# Reading a minibinder's interface with 3-dehydroquinate dehydratase

The target is 3-dehydroquinate dehydratase: MPRSLANAPIMILNGPNLNLLGQRQPEIYGSDTLADVEALCVKAAAAHGGTVDFRQSNHEGELVDWIHEARLNHCGIVINPAAYSHTSVAILDALNTCDGLPVVEVHISNIHQREPFRHHSYVSQRADGVVAGCGVQGYVFGVERIAALAGAGSARA

The starting design is a 63-residue minibinder: RRPRDERRRVLVVVRDPAGAARALRALVRDDDGFRIINNGEDFSQAFVDRLQDDARRQGIEPL

A model of the two together, with the target as the first chain:
């Protein structure tokens, strides 16, 4: 039975260093904190009758375990993998186990304007959508897309 | 939903977050994949061309 926004939360995952959002490199990431991002996501999901499960880890394996949890219990994933975007086959492979689960990848900055090693994301190979360069509002777009895909049975027409 | 490998995947390059919101709304069919990239105002055409070339090599259509 596919889970929907009415009966399961959206998993929102944040990779390494995002616990310091608002304190580091505000010229790149702005001044909003991760708590501010969570509040925006809660509000966005509530507008569609849904809830969020909002988490952050610096540990690759913990993000993998949470993806496995989302595989069983959540209606979709919004993920900002941070540095692991560019390095983690483990996270990509974990997301690939989530057959049918909508996944939206978010980057606060436009990674294509940054160092060449940031231009490629493993996660993008699985993600159903990618939003880059919209600041923290990208998370809201991610929540809204999950809500559309996992809401009252996504429209096929 | 259609299997992921049968869904259209589109690239949309926008100038600001309002453009990103419009692009997301335009993807009204639930199945389509997307990359929405806000390049702002300071991009060279070379950056835009590279993004579009990379997308095409991955089977992602510019919108």
């Amino acid at each position: 039975m596919p889970r929907s926004l009415a009966n399961a939360p959206i998993m929102i995952l944040n990779g390494p260093n995002l616990n310091l959002l608002g304190q580091r490199q505000p010229e790149i990431y702005g001044s909003d904190t991760l708590a501010d991002v969570e509040a925006l996501c809660v509000k966005a999901a509530a507008a569609h009758g849904g809830t969020v499960d909002f988490r952050q880890s610096n540990h690759e394996g913990e993000l993998v375990d949470w993806i496995h949890e989302a595989r069983l219990n959540h209606c979709g994933i919004v993920i900002n993998p941070a540095a692991y975007s560019h390095t983690s086959v483990a996270i990509l492979d974990a997301l690939n186990t989530c057959d049918g689960l909508p996944v939206v990848e978010v980057h606060i900055s436009n990674i294509h304007q940054r160092e060449p090693f940031r231009h490629h994301s493993y996660v993008s190979q699985r993600a159903d959508g990618v939003v880059a360069g919209c600041g923290v509002q990208g998370y809201v777009f991610g929540v809204e897309r999950i809500a559309a895909l996992a809401g009252a049975g996504s429209a096929r027409a | 939903r259609r299997p992921r490998d049968e869904r259209r995947r589109v690239l949309v390059v926008v100038r600001d977050p309002a453009g990103a919101a419009r692009a997301l709304r335009a993807l009204v069919r639930d199945d389509d994949g997307f990359r929405i990239i806000n390049n702002g105002e300071d991009f060279s055409q070379a950056f835009v061309d590279r993004l579009q070339d990379d997308a095409r090599r991955q089977g992602i259509e510019p919108l």

The site centres on a target strand, Gly129 to Ala132, which pairs with the binder's second strand. On one side lies a target loop bearing Asn110, His112 and Gln113, and on the other a target helix bearing Phe141 and Arg145. The target's Asp128 sits just before the strand.

All structures and binding outcomes here are computer predictions, not measurements. Each step changes the binder and is compared with the parent sequence, the best design up to that point.

## The pairing strand and its approach loop

What happens if Asn38, on the binder's second strand, changes to Phe? Predicted affinity is lower. Asn38 makes backbone hydrogen bonds with target Asn110 and Ala132, and its side chain bonds to the backbone of target Gly133. A phenyl ring cannot make that last bond and may be too bulky. The variant has no reliable placement on the target.

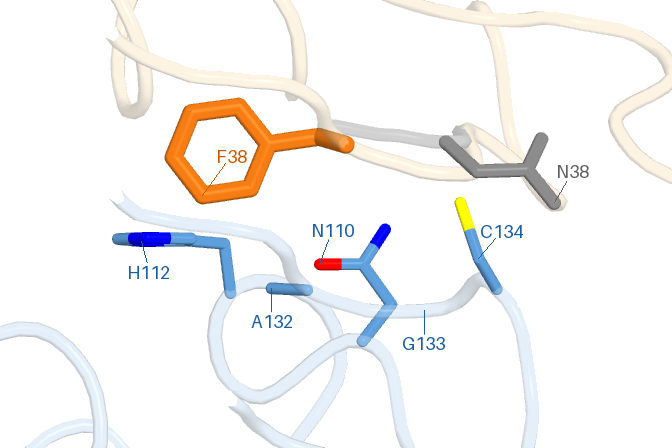
Asn38 to Phe near target Asn110, Ala132 and Gly133, with the old side chain gray, the new one orange and target residues blue. Each close-up shows one of several predicted models, with close polar atoms joined by dashes; the text goes by what most predictions agree on, which may be fewer bonds.

What about Ile36 to Glu, on the same strand? It ranks worse. Ile36 pairs through its backbone with target Val130 and Ala132. Glu could in principle do likewise, but it suits strands less well and may bury a charge. This is inference, since its binding geometry is uncertain.

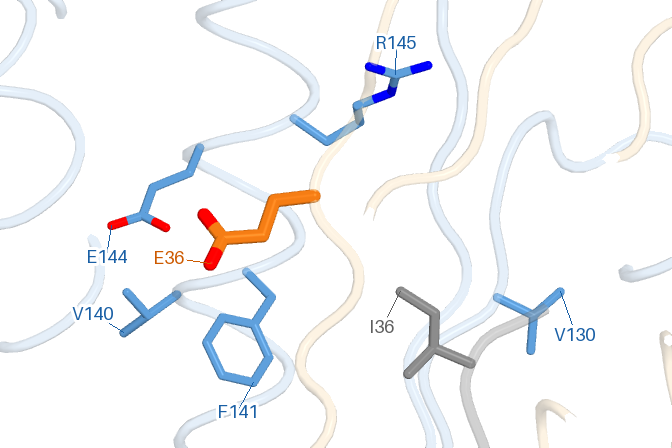
Ile36 to Glu, overlaid on the parent pose near target Val130, Phe141 and Glu144.

How does Asp31 to Gln fare, in the loop before the strand? Computed binding goes down. Asp31 only grazes target Arg145, and the variant cannot be placed dependably. Losing a negative charge near that arginine might matter, but the contacts do not establish it.

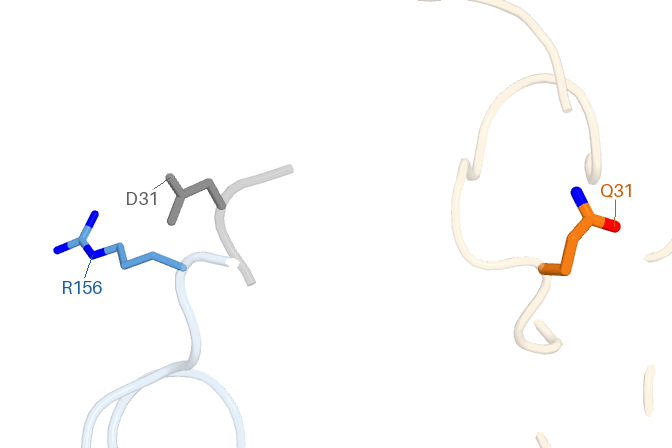
Asp31 to Gln, overlaid on the parent pose with target Arg156.

What does Phe34 to Gln do to the strand? The calculation disfavors it. Phe34 pairs with the backbone of target Asp128 and Val130 and rests against target Gly129, Val130 and Arg145. Gln, which yields no settled complex, probably cannot replace the ring's broad nonpolar surface.

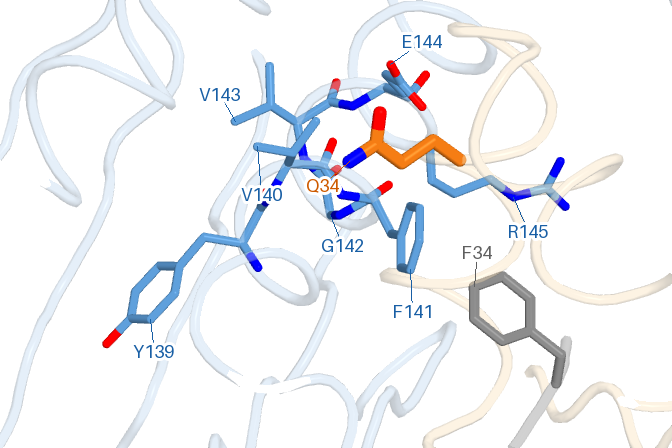
Phe34 to Gln, overlaid on the parent pose near target Phe141, Glu144 and Arg145.

And Ile37 to Asn, further along? By the model, this design is less likely to bind. Ile37 lies against target His112. The variant's contacts are uncertain, but a polar amide plausibly gives up both that packing and isoleucine's preference for strands.

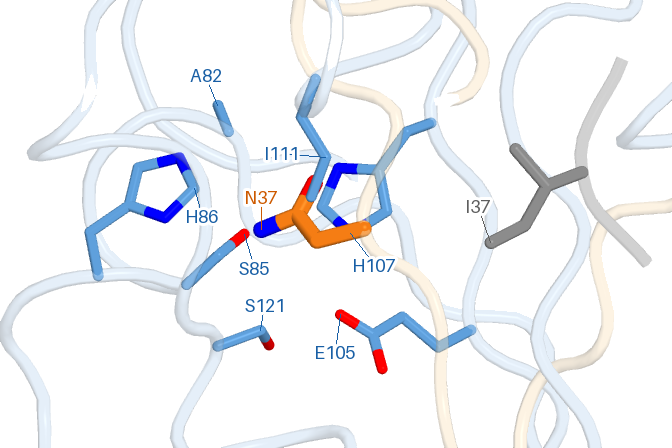
Ile37 to Asn, overlaid on the parent pose with target His86, His107 and Ile111.

## The surfaces around the strand

What follows from Leu51 to Ile, in the binder's second helix? Predicted affinity drops. Leu51 also touches target His112, whereas the variant finds no clear pose. These side chains are isomers, so shape or helix preference is a likelier cause than hydrophobicity.

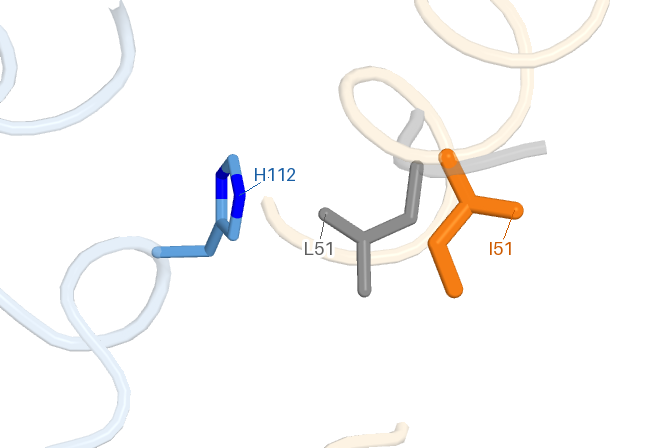
Leu51 to Ile, overlaid on the parent pose beside target His112.

How does the model treat Phe43 to Ala, in the loop before that helix? It ranks the variant worse. Phe43 has no persistent target contact and the Ala design has no dependable placement, so contacts leave this unexplained.

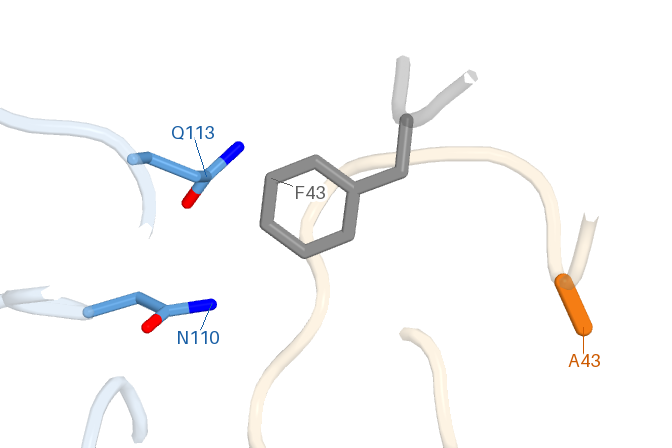
Phe43 to Ala, overlaid on the parent pose near target Asn110 and Gln113.

What of Ala21 to Thr, in the first helix? Computed binding falls. Ala21 sits against target Phe141. The larger, branched Thr may crowd that ring or strain the helix, though no trustworthy pose is available to check.

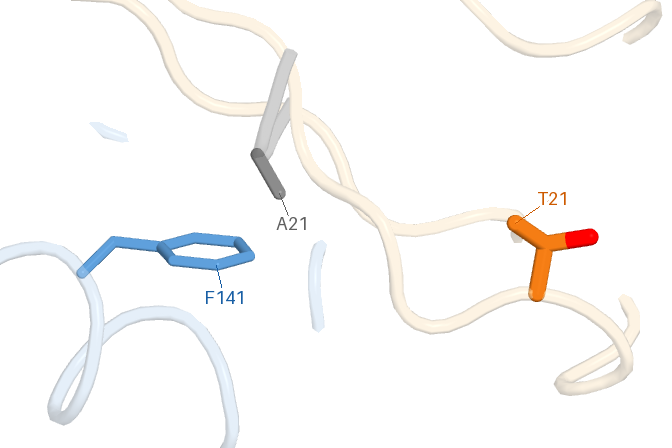
Ala21 to Thr, overlaid on the parent pose beside target Phe141.

Where does Arg9 to Ser, on the first strand, rank? It ranks worse. Arg9 merely brushes target Ser124, and the variant's position is unresolved, so the contacts offer little explanation.

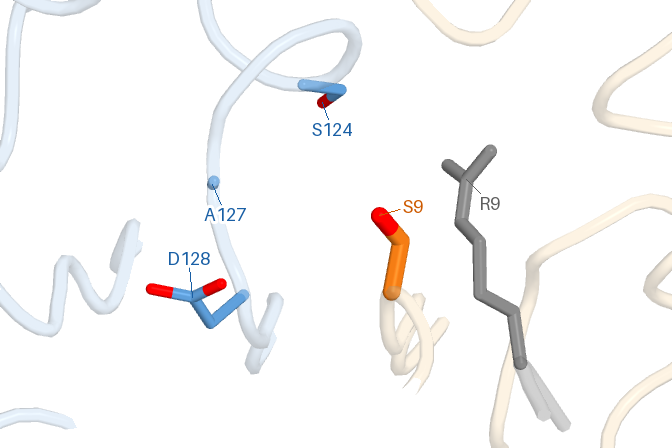
Arg9 to Ser, overlaid on the parent pose near target Ser124, Ala127 and Asp128.

What if Pro17 to Tyr and Asn39 to Arg come together? The pair is disfavored by the calculation. Pro17, in the first helix, touches target Cys134, while Asn39, just past the pairing strand, hydrogen-bonds to target Asn110. Either larger residue could disturb the fit, and the poorly defined complex cannot tell us which.

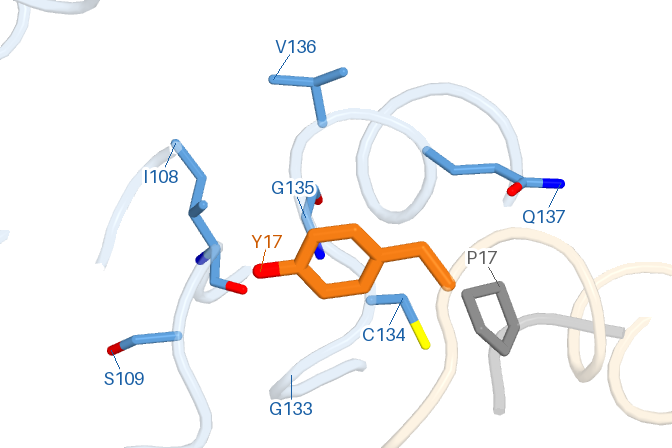
Pro17 to Tyr, overlaid on the parent pose near target Gly133, Cys134 and Gln137.

How about Arg29 to Trp, in the loop after the first helix? Predicted affinity is lower. Arg29 hardly reaches target Arg145, and the variant has no firm placement, so the cause is unclear. The starting design remains the parent sequence.

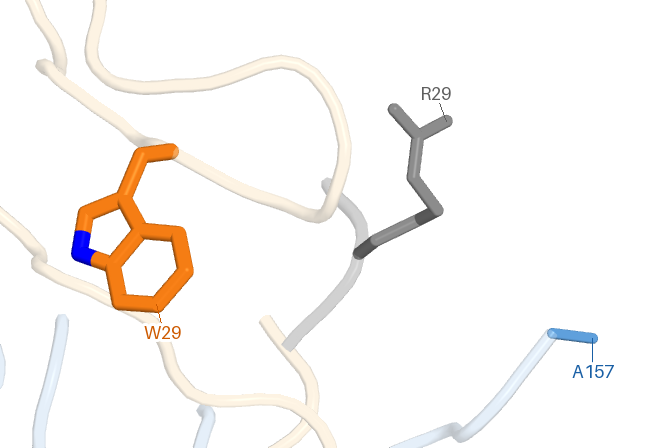
Arg29 to Trp, overlaid on the parent pose with target Ala157.

## Beside the target's His112 loop

What does Phe47 to His do in the second helix? Predicted affinity is far higher, and this becomes the parent sequence. Phe47 lies against target His112, while His47 only skims it, so the contacts do not explain the gain. A smaller ring able to hydrogen-bond may suit this polar loop better.

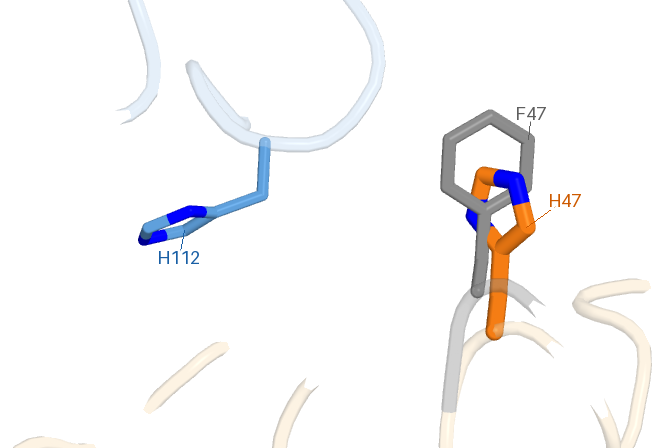
Phe47 to His beside target His112.

How does Phe43 to Ala fare with His47 in place? It ranks better and is carried forward. Phe43 has no lasting target contact, and Ala43 lightly touches target Gln113, too little to explain the result. The same change is disfavored alongside Phe47, so its effect depends on the surrounding sequence.

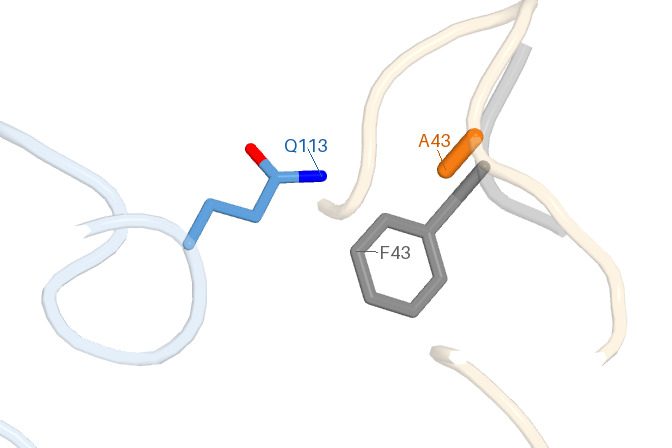
Phe43 to Ala near target Gln113.

And Ile37 to Asn on this parent sequence? Computed binding goes down sharply, so Ile37 stays. Its packing against target His112 again gives way to an ill-defined complex. Losses in both backgrounds suggest that this position needs a nonpolar, strand-forming residue.

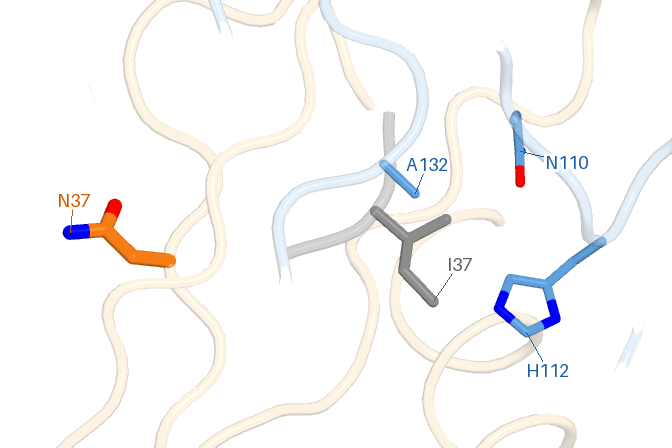
Ile37 to Asn, overlaid on the parent pose near target Asn110, His112 and Ala132.

## Along the target helix

What comes of Pro17 to Met? The calculation favors it, and it joins the parent sequence. Pro17 touches only target Cys134, whereas Met17 also reaches target Gln137 and Phe141. A flexible nonpolar chain probably covers this patch better. The earlier Tyr came with another change, so it is no clean comparison.

Elsewhere, binder Arg1 gains a salt bridge to target Asp128, and binder Val28 a backbone hydrogen bond to target Arg145. Binder Leu24 shifts from target Arg145 to Glu144, while binder Ala21 and Phe34 lose their packing against target Phe141 and Val130, respectively.

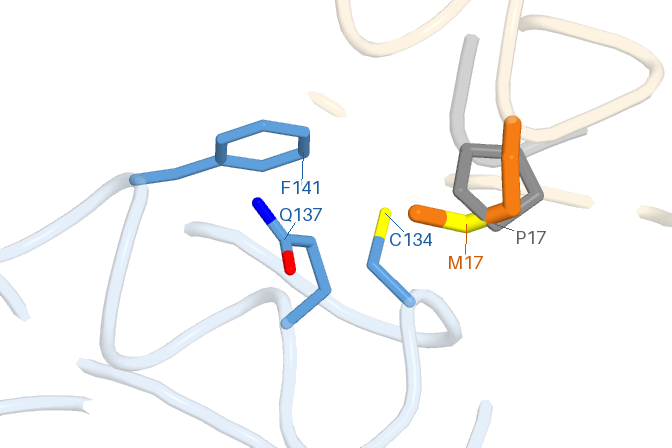
Pro17 to Met with target Cys134, Gln137 and Phe141.

What happens with Arg1 to His, at the binder's N terminus? Predicted affinity is about the same, and the parent sequence keeps Arg1. His loses both the salt bridge to target Asp128 and the packing against target Leu149, which suggests that these contacts contribute little.

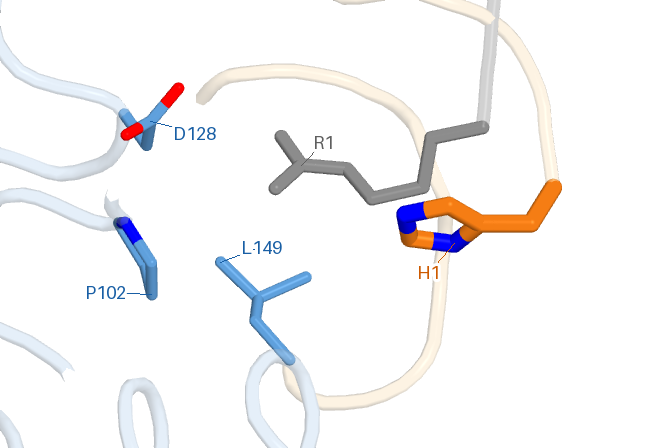
Arg1 to His with target Pro102, Asp128 and Leu149.

What about Arg1 to Leu together with Arg50 to Met, in the second helix? This design ranks worse, and neither change is kept. Leu1 still touches target Leu149 but lacks the salt bridge, and Met50 loses a faint contact with target His119. Since His1 gives up the same bridge without evident cost, that loss alone is an unlikely explanation. Neither change can be singled out.

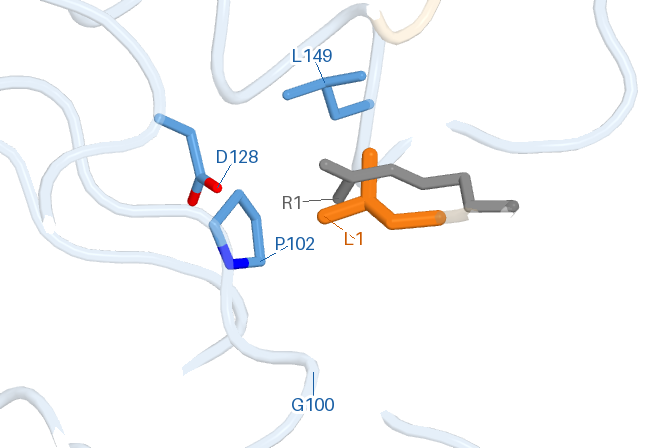
Arg1 to Leu with target Gly100, Pro102, Asp128 and Leu149.

## The flanks of the pairing strand

How does Asn38 to Phe fare in the present background? By the model, it is far less likely to bind, so Asn38 stays. The hydrogen bonds to target Asn110, Ala132 and Gly133 again give way to an uncertain pose, consistent with a snug, polar spot.

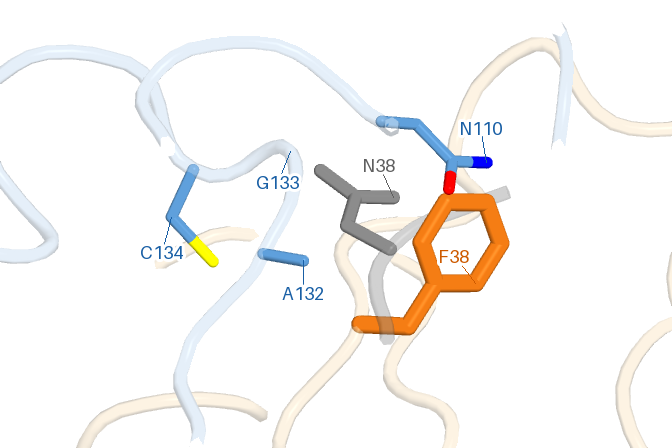
Asn38 to Phe with target Asn110, Ala132, Gly133 and Cys134.

What results from Asp30 to Thr in the approach loop plus Gly33 to Ile on the strand? Computed binding goes up, and both are kept. Thr30 retains the backbone hydrogen bond to target Arg145. Gly33 scarcely meets target Asp128 and Arg145, whereas Ile33 presses against Asp128. That aspartate's salt bridge with binder Arg1 passes to binder Arg4, and its backbone bond with binder Phe34 is lost. Added packing and a stiffer strand may help, but neither change is tested alone.

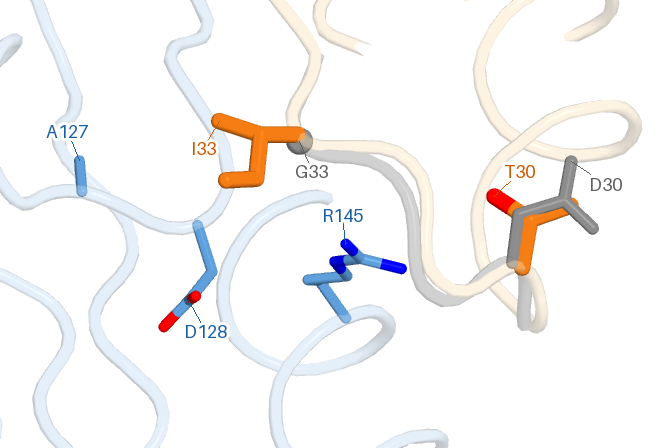
Asp30 to Thr and Gly33 to Ile with target Ala127, Asp128 and Arg145.

## The whole interface

The best design overall carries Met17, Thr30, Ile33, Ala43 and His47. It ranks far better than the start, and its interface is predicted with confidence.

Its sequence is: RRPRDERRRVLVVVRDMAGAARALRALVRTDDIFRIINNGEDASQAHVDRLQDDARRQGIEPL

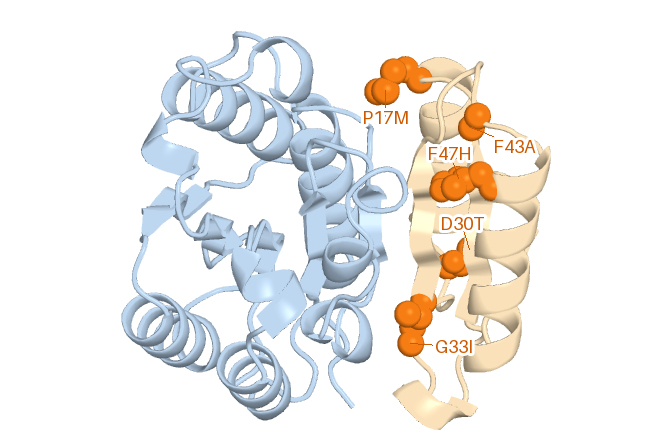
The final complex, with the target pale blue, the binder pale orange and side chains that differ from the start as orange spheres.

What, then, does this target want? The predictions favor a binder strand paired with target Val130 and Ala132, carrying nonpolar Phe34, Ile36 and Ile37 and then a small polar Asn38. Against target Phe141 they favor nonpolar residues, as in binder Met17, Ala20 and Leu24. Around target His112 they favor binder Leu51 and His47, which in the final model packs against that residue and hydrogen-bonds to its backbone. Binder Ala43 is favored only once His47 is present, and Thr30 and Ile33 are favored as a pair.

In the favored arrangement, the binder's backbone around position 30 hydrogen-bonds to target Arg145, and binder Arg4 and Arg7 form salt bridges with target Asp128. The calculations argue against polar replacements at binder positions 34, 36 and 37, a bulky ring at 38, and the beta-branched residues tried at helix positions 21 and 51.